An exposed protein surface that mixes carboxylates, small hydrophobic side chains and free backbone groups poses a problem of compensation: a binder must cover the nonpolar patches while replacing the water it strips from polar atoms. Here that surface is a helix and its neighboring strands and loops on an acylphosphatase from Actinomycetes, and the binder is a nanobody. All structures and binding effects described are computed, not measured.

The target sequence is: MIRVRAVVTGTVQGVGFRYATYREAQRLGLAGLVRNQADGGVEVEAEGDADAVGQLVTWLKAGPAHARVRQVRVSGREPRGDTGFEVEGDT

The starting nanobody is: QLQLVESGGGLVQAGGSMRLSCAASGSTSFTHMGWHRQAPGKQRELVAAIIQGEPLYDDSVKGRFTISRDNTKNTVYLQMNSLKVEDTAVYYCARYEKGPGGKTYWGQGTQVTVSS

Folding the sequences together gives this model.
């Protein structure tokens, strides 16, 4: 089990990014969260099977059809034992 | 029982380079391995991993560290270049069991100390 924090930049808010991330995380069996950042980015934390986390990070580099992802910045984290994946509101 | 044996740590001056090695014994899979580090007073955090042949790096080491593996030797490497004092930590090799409910197996850790 591993956990990462990913900050996605680009044209990524207002394009269904958080919901698409939630669906992908559920498909992969990942726990964590997704939320919009005040500066226009999207923050994702995901933990679970290393294979599934890697697949989510790869997916974030493209995002849903209407997103334009410029960069995905990844930081390593210690797993917290989250049991679900949550979509958090804007700040 | 799976054992992970790290080697290559030690003392190095800032700006220098170091290569860590991790050999796995008793393993039938080596496609999901990685390196974590624990600095004094901090939680252990992922540094780099190879997952299905794709490298994943913490942003603070991207461009300076390279993870690689030798498919014939069941060994993973971490090449660390342009080392900084903040890279000082105990570095742990990790192996991630595939599939739901898979465990993470840890090595004993190797100290890397970067001096100014």
């Amino acid at each position: 089990m591993i956990r990462v924090r990913a900050v996605v930049t680009g044209t990524v808010q207002g394009v269904g990014f958080r919901y698409a991330t939630y669906r992908e995380a559920q498909r992969l069996g990942l726990a964590g969260l997704v939320r919009n950042q005040a500066d226009g980015g999207v923050e994702v934390e995901a933990e679970g099977d290393a294979d599934a986390v890697g697949q989510l990070v790869t997916w974030l580099k493209a995002g849903p059809a209407h997103a334009r992802v410029r960069q995905v910045r990844v930081s390593g984290r210690e797993p917290r034992g989250d049991t679900g994946f949550e979509v958090e509101g804007d700040t | 029982q799976l054992q992970l044996v790290e080697s290559g740590g030690g003392l190095v001056q800032a700006g220098g380079s170091m290569r860590l090695s991790c050999a796995a014994s008793g393993s039938t899979s080596f496609t999901h391995m990685g390196w974590h580090r624990q600095a004094p007073g901090k939680q252990r955090e992922l540094v780099a991993a190879i997952i299905q042949g794709e490298p994943l790096y913490d942003d603070s080491v991207k461009g300076r560290f390279t993870i690689s593996r030798d498919n014939t030797k069941n060994t993973v490497y971490l090449q660390m270049n342009s080392l900084k004092v903040e890279d000082t930590a105990v570095y742990y090799c990790a192996r991630y069991e595939k599939g739901p409910g898979g465990k993470t197996y840890w090595g004993q850790g190797t100290q890397v100390t970067v001096s100014s």

Numbering runs sequentially along each chain and follows no antibody scheme. At the outset, binder H32 in CDR1 and I51 and Q52 in CDR2 gather around D51 on the target helix. Binder L56 and D58 in CDR2 and framework D59 meet the target strand from R73 to G76, while Y96, G99 and T104 in CDR3 reach the target's N-terminus and the start of its helix. Each round modifies the parent sequence, meaning the best design so far.

For the binder carrying L56G and Y96V, predicted association is disfavored relative to the parent sequence. In the parent, L56 rests against target V57 and V74, and Y96 against target I2 and A50. Both edits remove nonpolar surface, a plausible cost, although the variant has no reliable modelled pose.

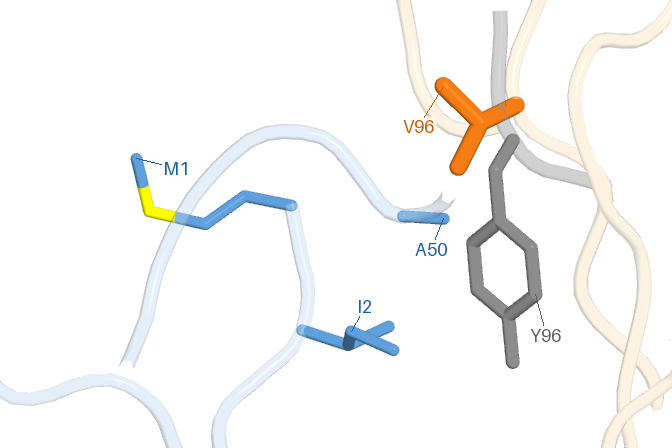
Y96V is overlaid on the parent pose near target M1, I2 and A50, with the old side chain gray, the new one orange and target residues blue. Only one of the repeated predictions is pictured each time, with dashes for its possible hydrogen bonds; the text goes by what most predictions agree on, which may be fewer bonds.

Here D58E with Y96A lowers predicted binding. The parent's D58 hydrogen-bonds to the backbone of target G76. Glutamate may overreach that partner, and alanine lacks the tyrosine ring, but the complex is too uncertain to confirm either loss.

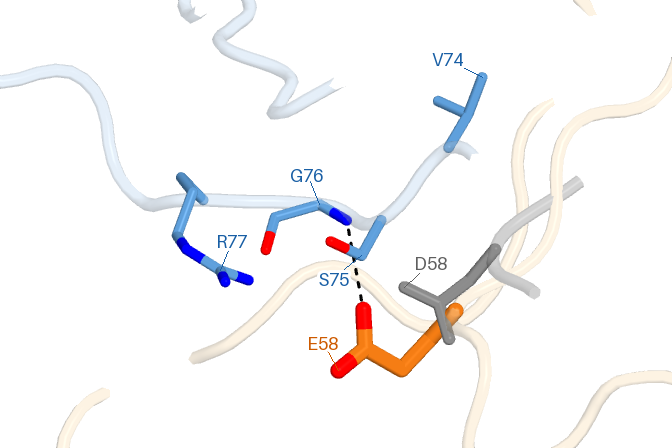
D58E is shown beside target V74 through R77.

The complex with the L56Q, Y57F and D58S variant is modelled as less tight than the parent's. Binder Y57 only grazes target V74, whereas the other edits put an amide by two valines and shorten a hydrogen-bonding side chain. No dependable pose distinguishes these effects.

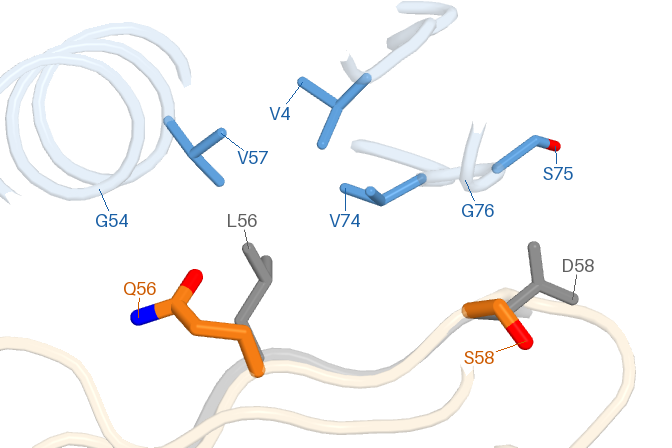
L56Q and D58S are overlaid on the parent pose near target V57, V74 and G76.

With L56F, D58E and T104V, computed association is disfavored. The parent's T104 hydrogen-bonds to the backbone of target M1, and valine keeps its shape without its hydroxyl. The two larger side chains could also contribute, since the variant's placement is unresolved.

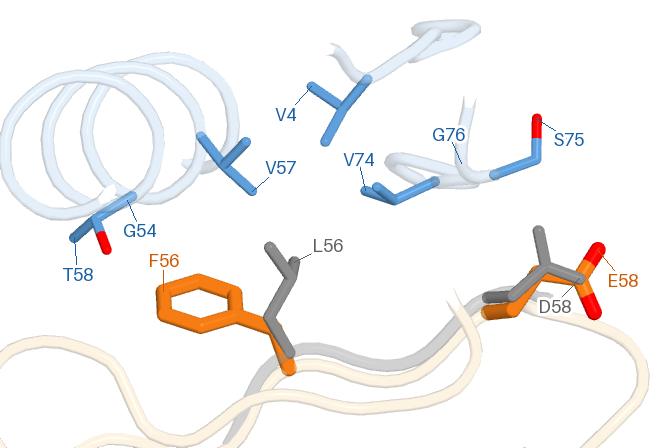
L56F and D58E are shown with target V57, V74 and G76.

In this round I51L, Q52L and K98P lower expected binding. Originally binder I51 touches target A50 and D51, binder Q52 lies against that same aspartate, and K98 in CDR3 brushes target D49. Losing a polar neighbor of the carboxylate or constraining CDR3 might hurt, but no clear pose emerges.

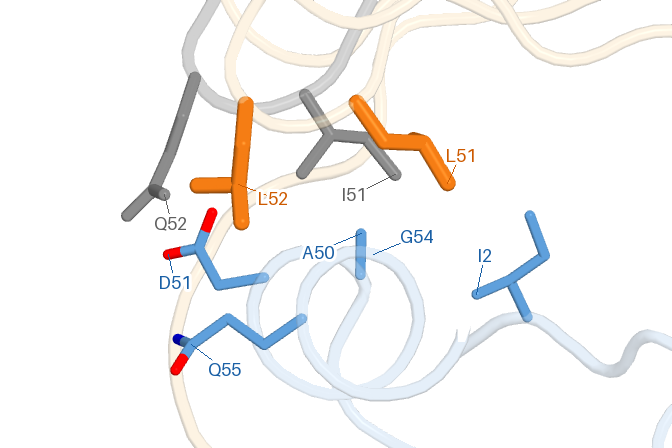
I51L and Q52L are shown near target A50, D51 and G54.

The G99D and T104Y variant is predicted to bind less tightly than the parent sequence. The backbone of binder G99 hydrogen-bonds to target D49, so aspartate would bring like charges together, while tyrosine may be too long to preserve the bond to target M1. The new contacts are undetermined.

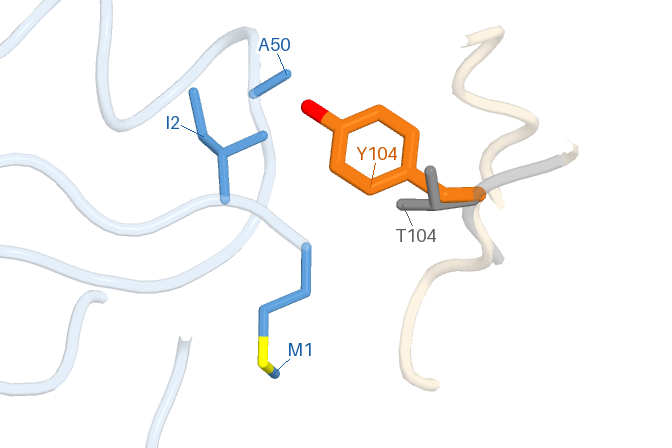
T104Y is shown with target M1, I2 and A50.

For the binder carrying L56F and G99D, modelled association is disfavored. The ring may crowd target V57 and V74, and the acid may repel target D49. Neither edit is tested alone, and this pairing yields no trustworthy geometry.

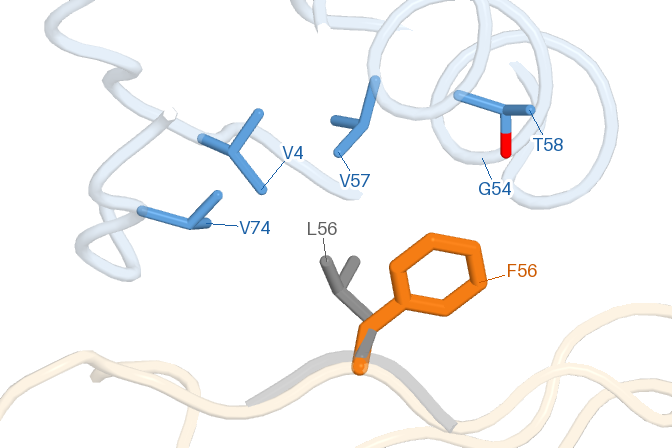
L56F is overlaid on the parent pose near target V57 and V74.

Here D58N, Y96N and G99A lower computed binding. They alter the binder's partners for target G76, I2 and A50, and D49, respectively neutralizing a charge, removing a ring and restricting a flexible backbone. Without a settled pose, the cost cannot be apportioned.

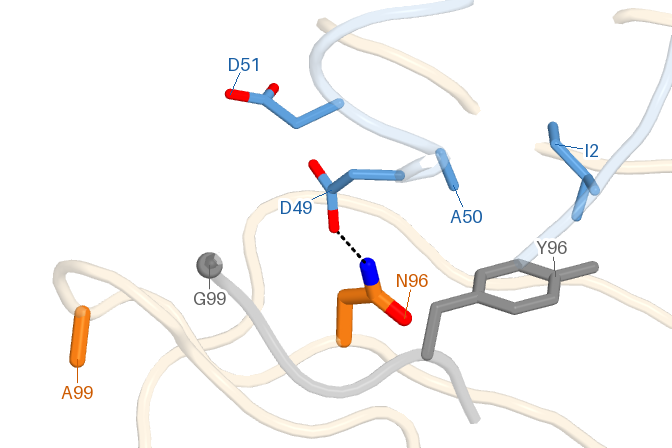
Y96N and G99A are shown near target I2, D49 and A50.

The complex with just D58N and Y96N is also predicted to be looser than the parent's, and is again poorly defined. The decline therefore does not require G99A. A small amide seems an unlikely substitute for a ring against target I2, though D58N may share responsibility.

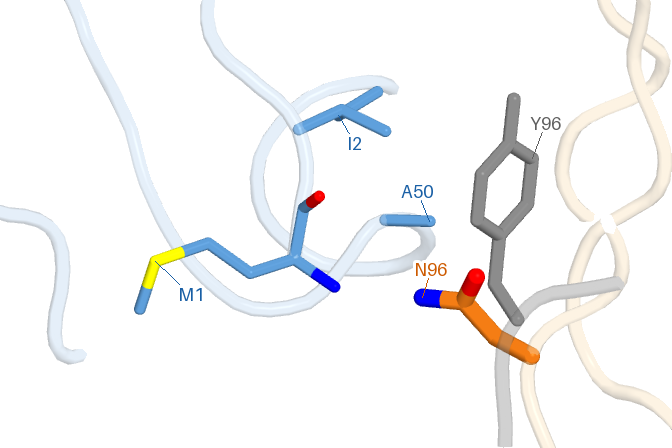
Y96N is overlaid on the parent pose near target M1, I2 and A50.

With H32D, M33D and Y96L, expected association is disfavored. Binder H32 hydrogen-bonds to target D51, while binder M33 has no persistent contact. An acid facing an acid suggests repulsion, but the ring at 96 also goes, and the model cannot place this variant reliably.

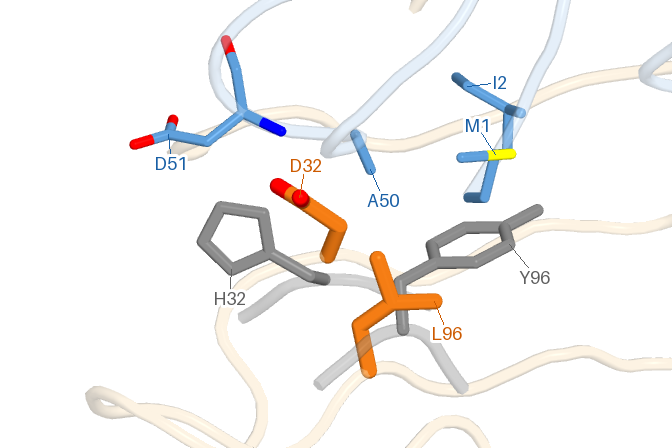
Y96L and H32D are overlaid on the parent pose near target I2, A50 and D51.

Together I51L and Y96F lower predicted binding. Both binder positions contact target A50, and both edits are conservative, moving a branch and deleting a hydroxyl. The old contacts do not explain the result, and no new ones can be assigned.

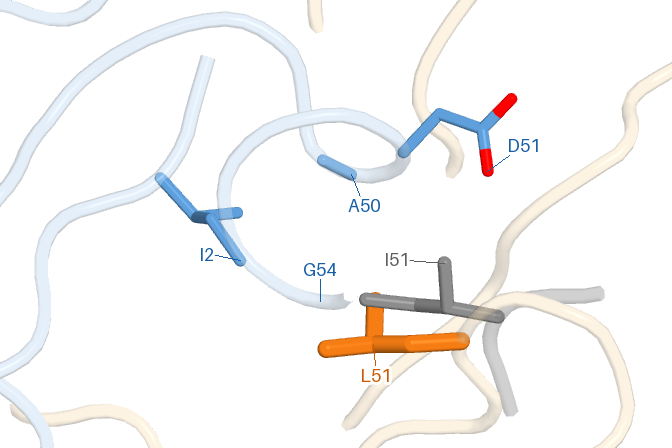
I51L is shown with target I2, A50, D51 and G54.

The I51L and Y96R variant is computed to bind less tightly than the parent sequence. Arginine would bring a charge to nonpolar target I2 and A50, a possible desolvation cost, although the pose is uncertain and the edit is not isolated.

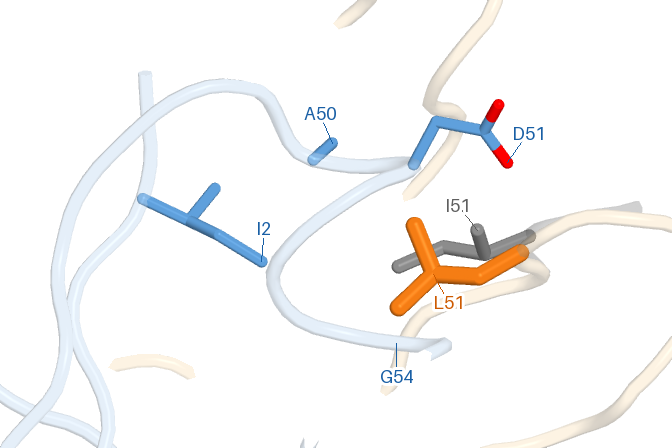
I51L is overlaid on the parent pose near target A50, D51 and G54.

For the binder carrying Q52K and L56A, predicted association is disfavored. Lysine could in principle pair with target D51, but no credible pose supports this, and alanine would probably surrender packing against target V57 and V74.

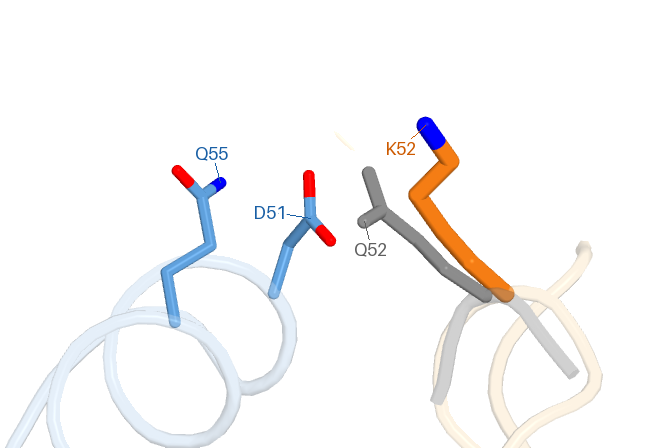
Q52K is overlaid on the parent pose near target D51 and Q55.

Here H32N and Q52S raise predicted binding greatly. Binder N32 retains the hydrogen bond to target D51 without histidine's packing, and S52 donates one where glutamine merely lay alongside. Two compact donors plausibly satisfy the carboxylate better, though the credit belongs to the pair. Both edits enter the parent sequence.

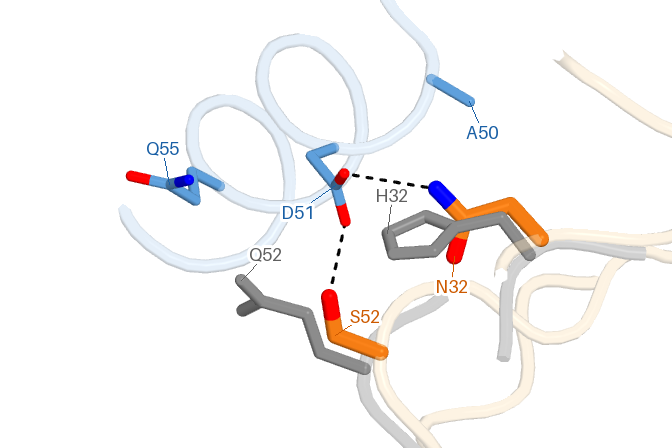
H32N and Q52S are shown with target A50, D51 and Q55.

The complex with the S52W and G99Y variant is modelled as far less tight than the new parent's. Tryptophan removes the hydroxyl that bonds to target D51, and tyrosine adds bulk where the binder backbone meets target D49. Crowding is a reasonable inference, with no firm pose to check it.

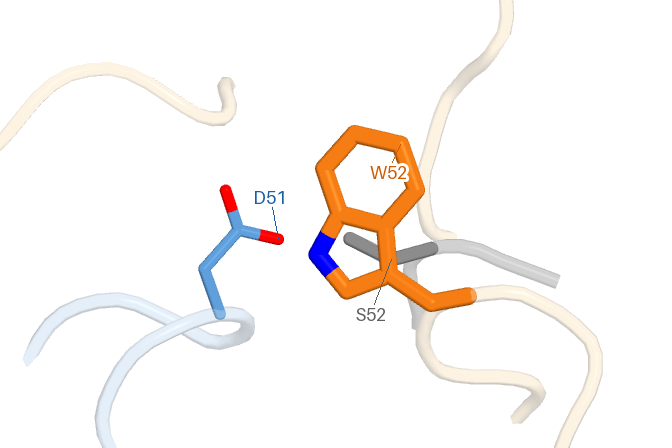
S52W is shown beside target D51.

With S52L, E54F and K98P, computed association is strongly disfavored and the binding mode is unclear. In the parent, E54 in CDR2 makes no lasting contact and K98 only skims target D49 and D51. Losing the serine's hydrogen bond, as in the previous round, is the simplest explanation, though not an isolated one.

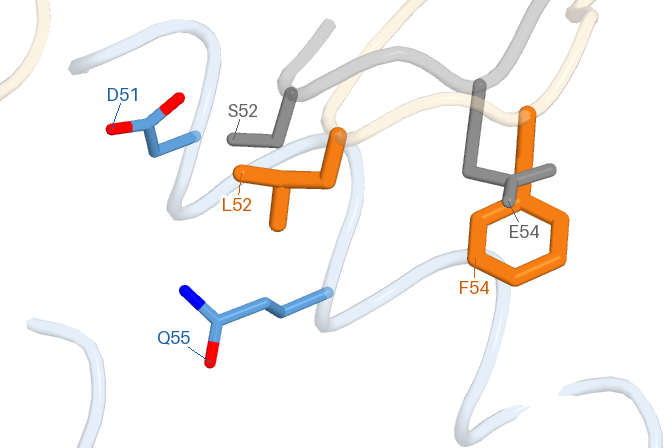
S52L and E54F are shown near target D51 and Q55.

Here N32K and I51Y raise expected binding. Binder K32 replaces a hydrogen bond with salt bridges to target D49 and D51, and Y51 covers target A50, D51 and G54, as the parent's isoleucine does. Elsewhere, target E78 gains a hydrogen bond from binder H36 and both packing and a salt bridge from binder R44, while binder Y96 leaves target A50. Charge complementarity and a shift in seating may both help. The two edits are carried forward.

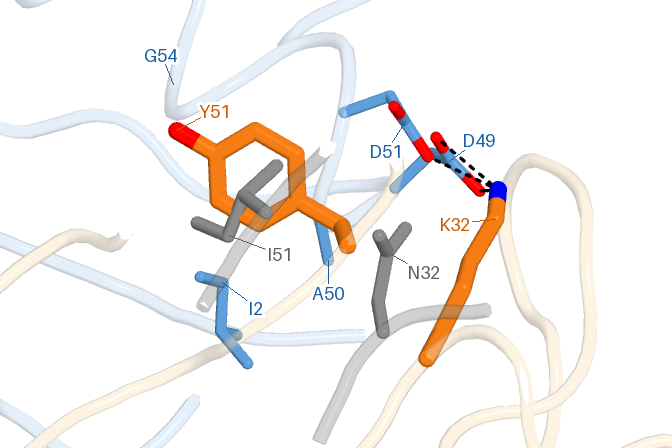
I51Y and N32K are shown with target D49, A50, D51 and G54.

The T28I, K32N and Y51L variant is predicted to bind more tightly than the parent sequence, and replaces it. Binder N32 trades the salt bridges for its earlier hydrogen bond to target D51, L51 confines its packing to target A50, and position 28 in CDR1 has no stable contact before or after. Binder Y96 regains target A50, and binder Q43 rests against target E78 as H36 and R44 let go. Smaller side chains may seat the helix better, but the contacts alone do not explain why this outweighs the lost salt bridges.

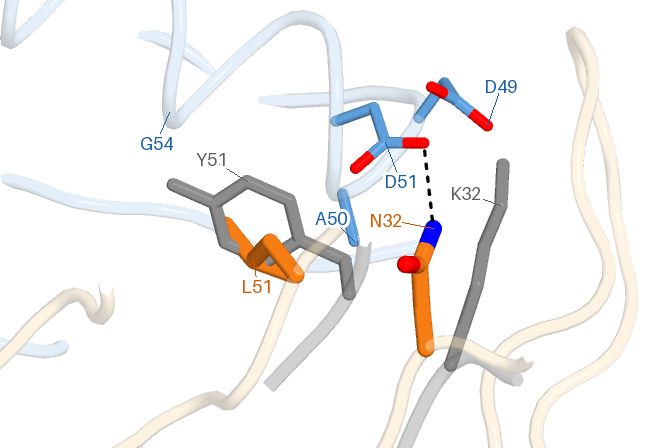
Y51L and K32N are shown with target D49, A50, D51 and G54.

This design is the best overall, with a confidently modelled interface and predicted binding far better than the start's. It carries T28I, H32N, I51L and Q52S, and its sequence is: QLQLVESGGGLVQAGGSMRLSCAASGSISFTNMGWHRQAPGKQRELVAAILSGEPLYDDSVKGRFTISRDNTKNTVYLQMNSLKVEDTAVYYCARYEKGPGGKTYWGQGTQVTVSS

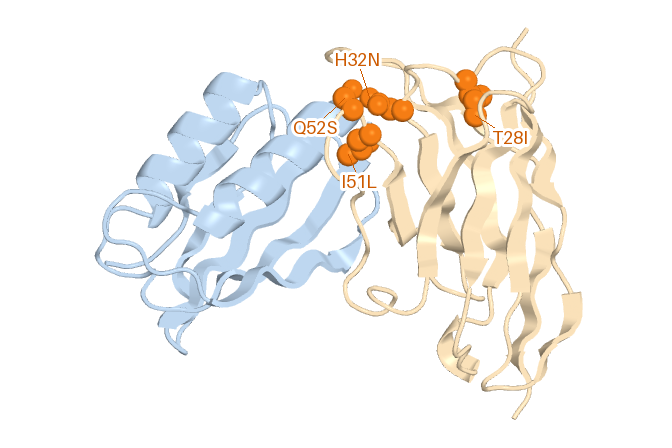
The whole final complex is shown with the target pale blue, the binder pale orange and side chains that differ from the start as orange spheres.

The predictions favor a binder that meets target D51 with hydrogen-bond donors: serine at 52, which in the final model bonds through both side chain and backbone, and asparagine at 32, where lysine also serves alongside Y51. Binder position 51 supplies nonpolar packing against target A50. Leucine there appears in the best design and in three disfavored variants, so its value cannot be judged apart from its companions.

Around this center, the favored designs keep L56 against target V57 and Y96 against target I2. They also keep D58, G99 and T104 for hydrogen bonds to target G76, D49 and M1, and the never-edited D59 for a salt bridge to target R73 and a backbone bond to target V74. The predictions argue against acids facing target D49 or D51, large hydrophobic groups at binder position 52, and replacing binder L56 or Y96. Because every round combines edits, these preferences are better supported as a set than one by one.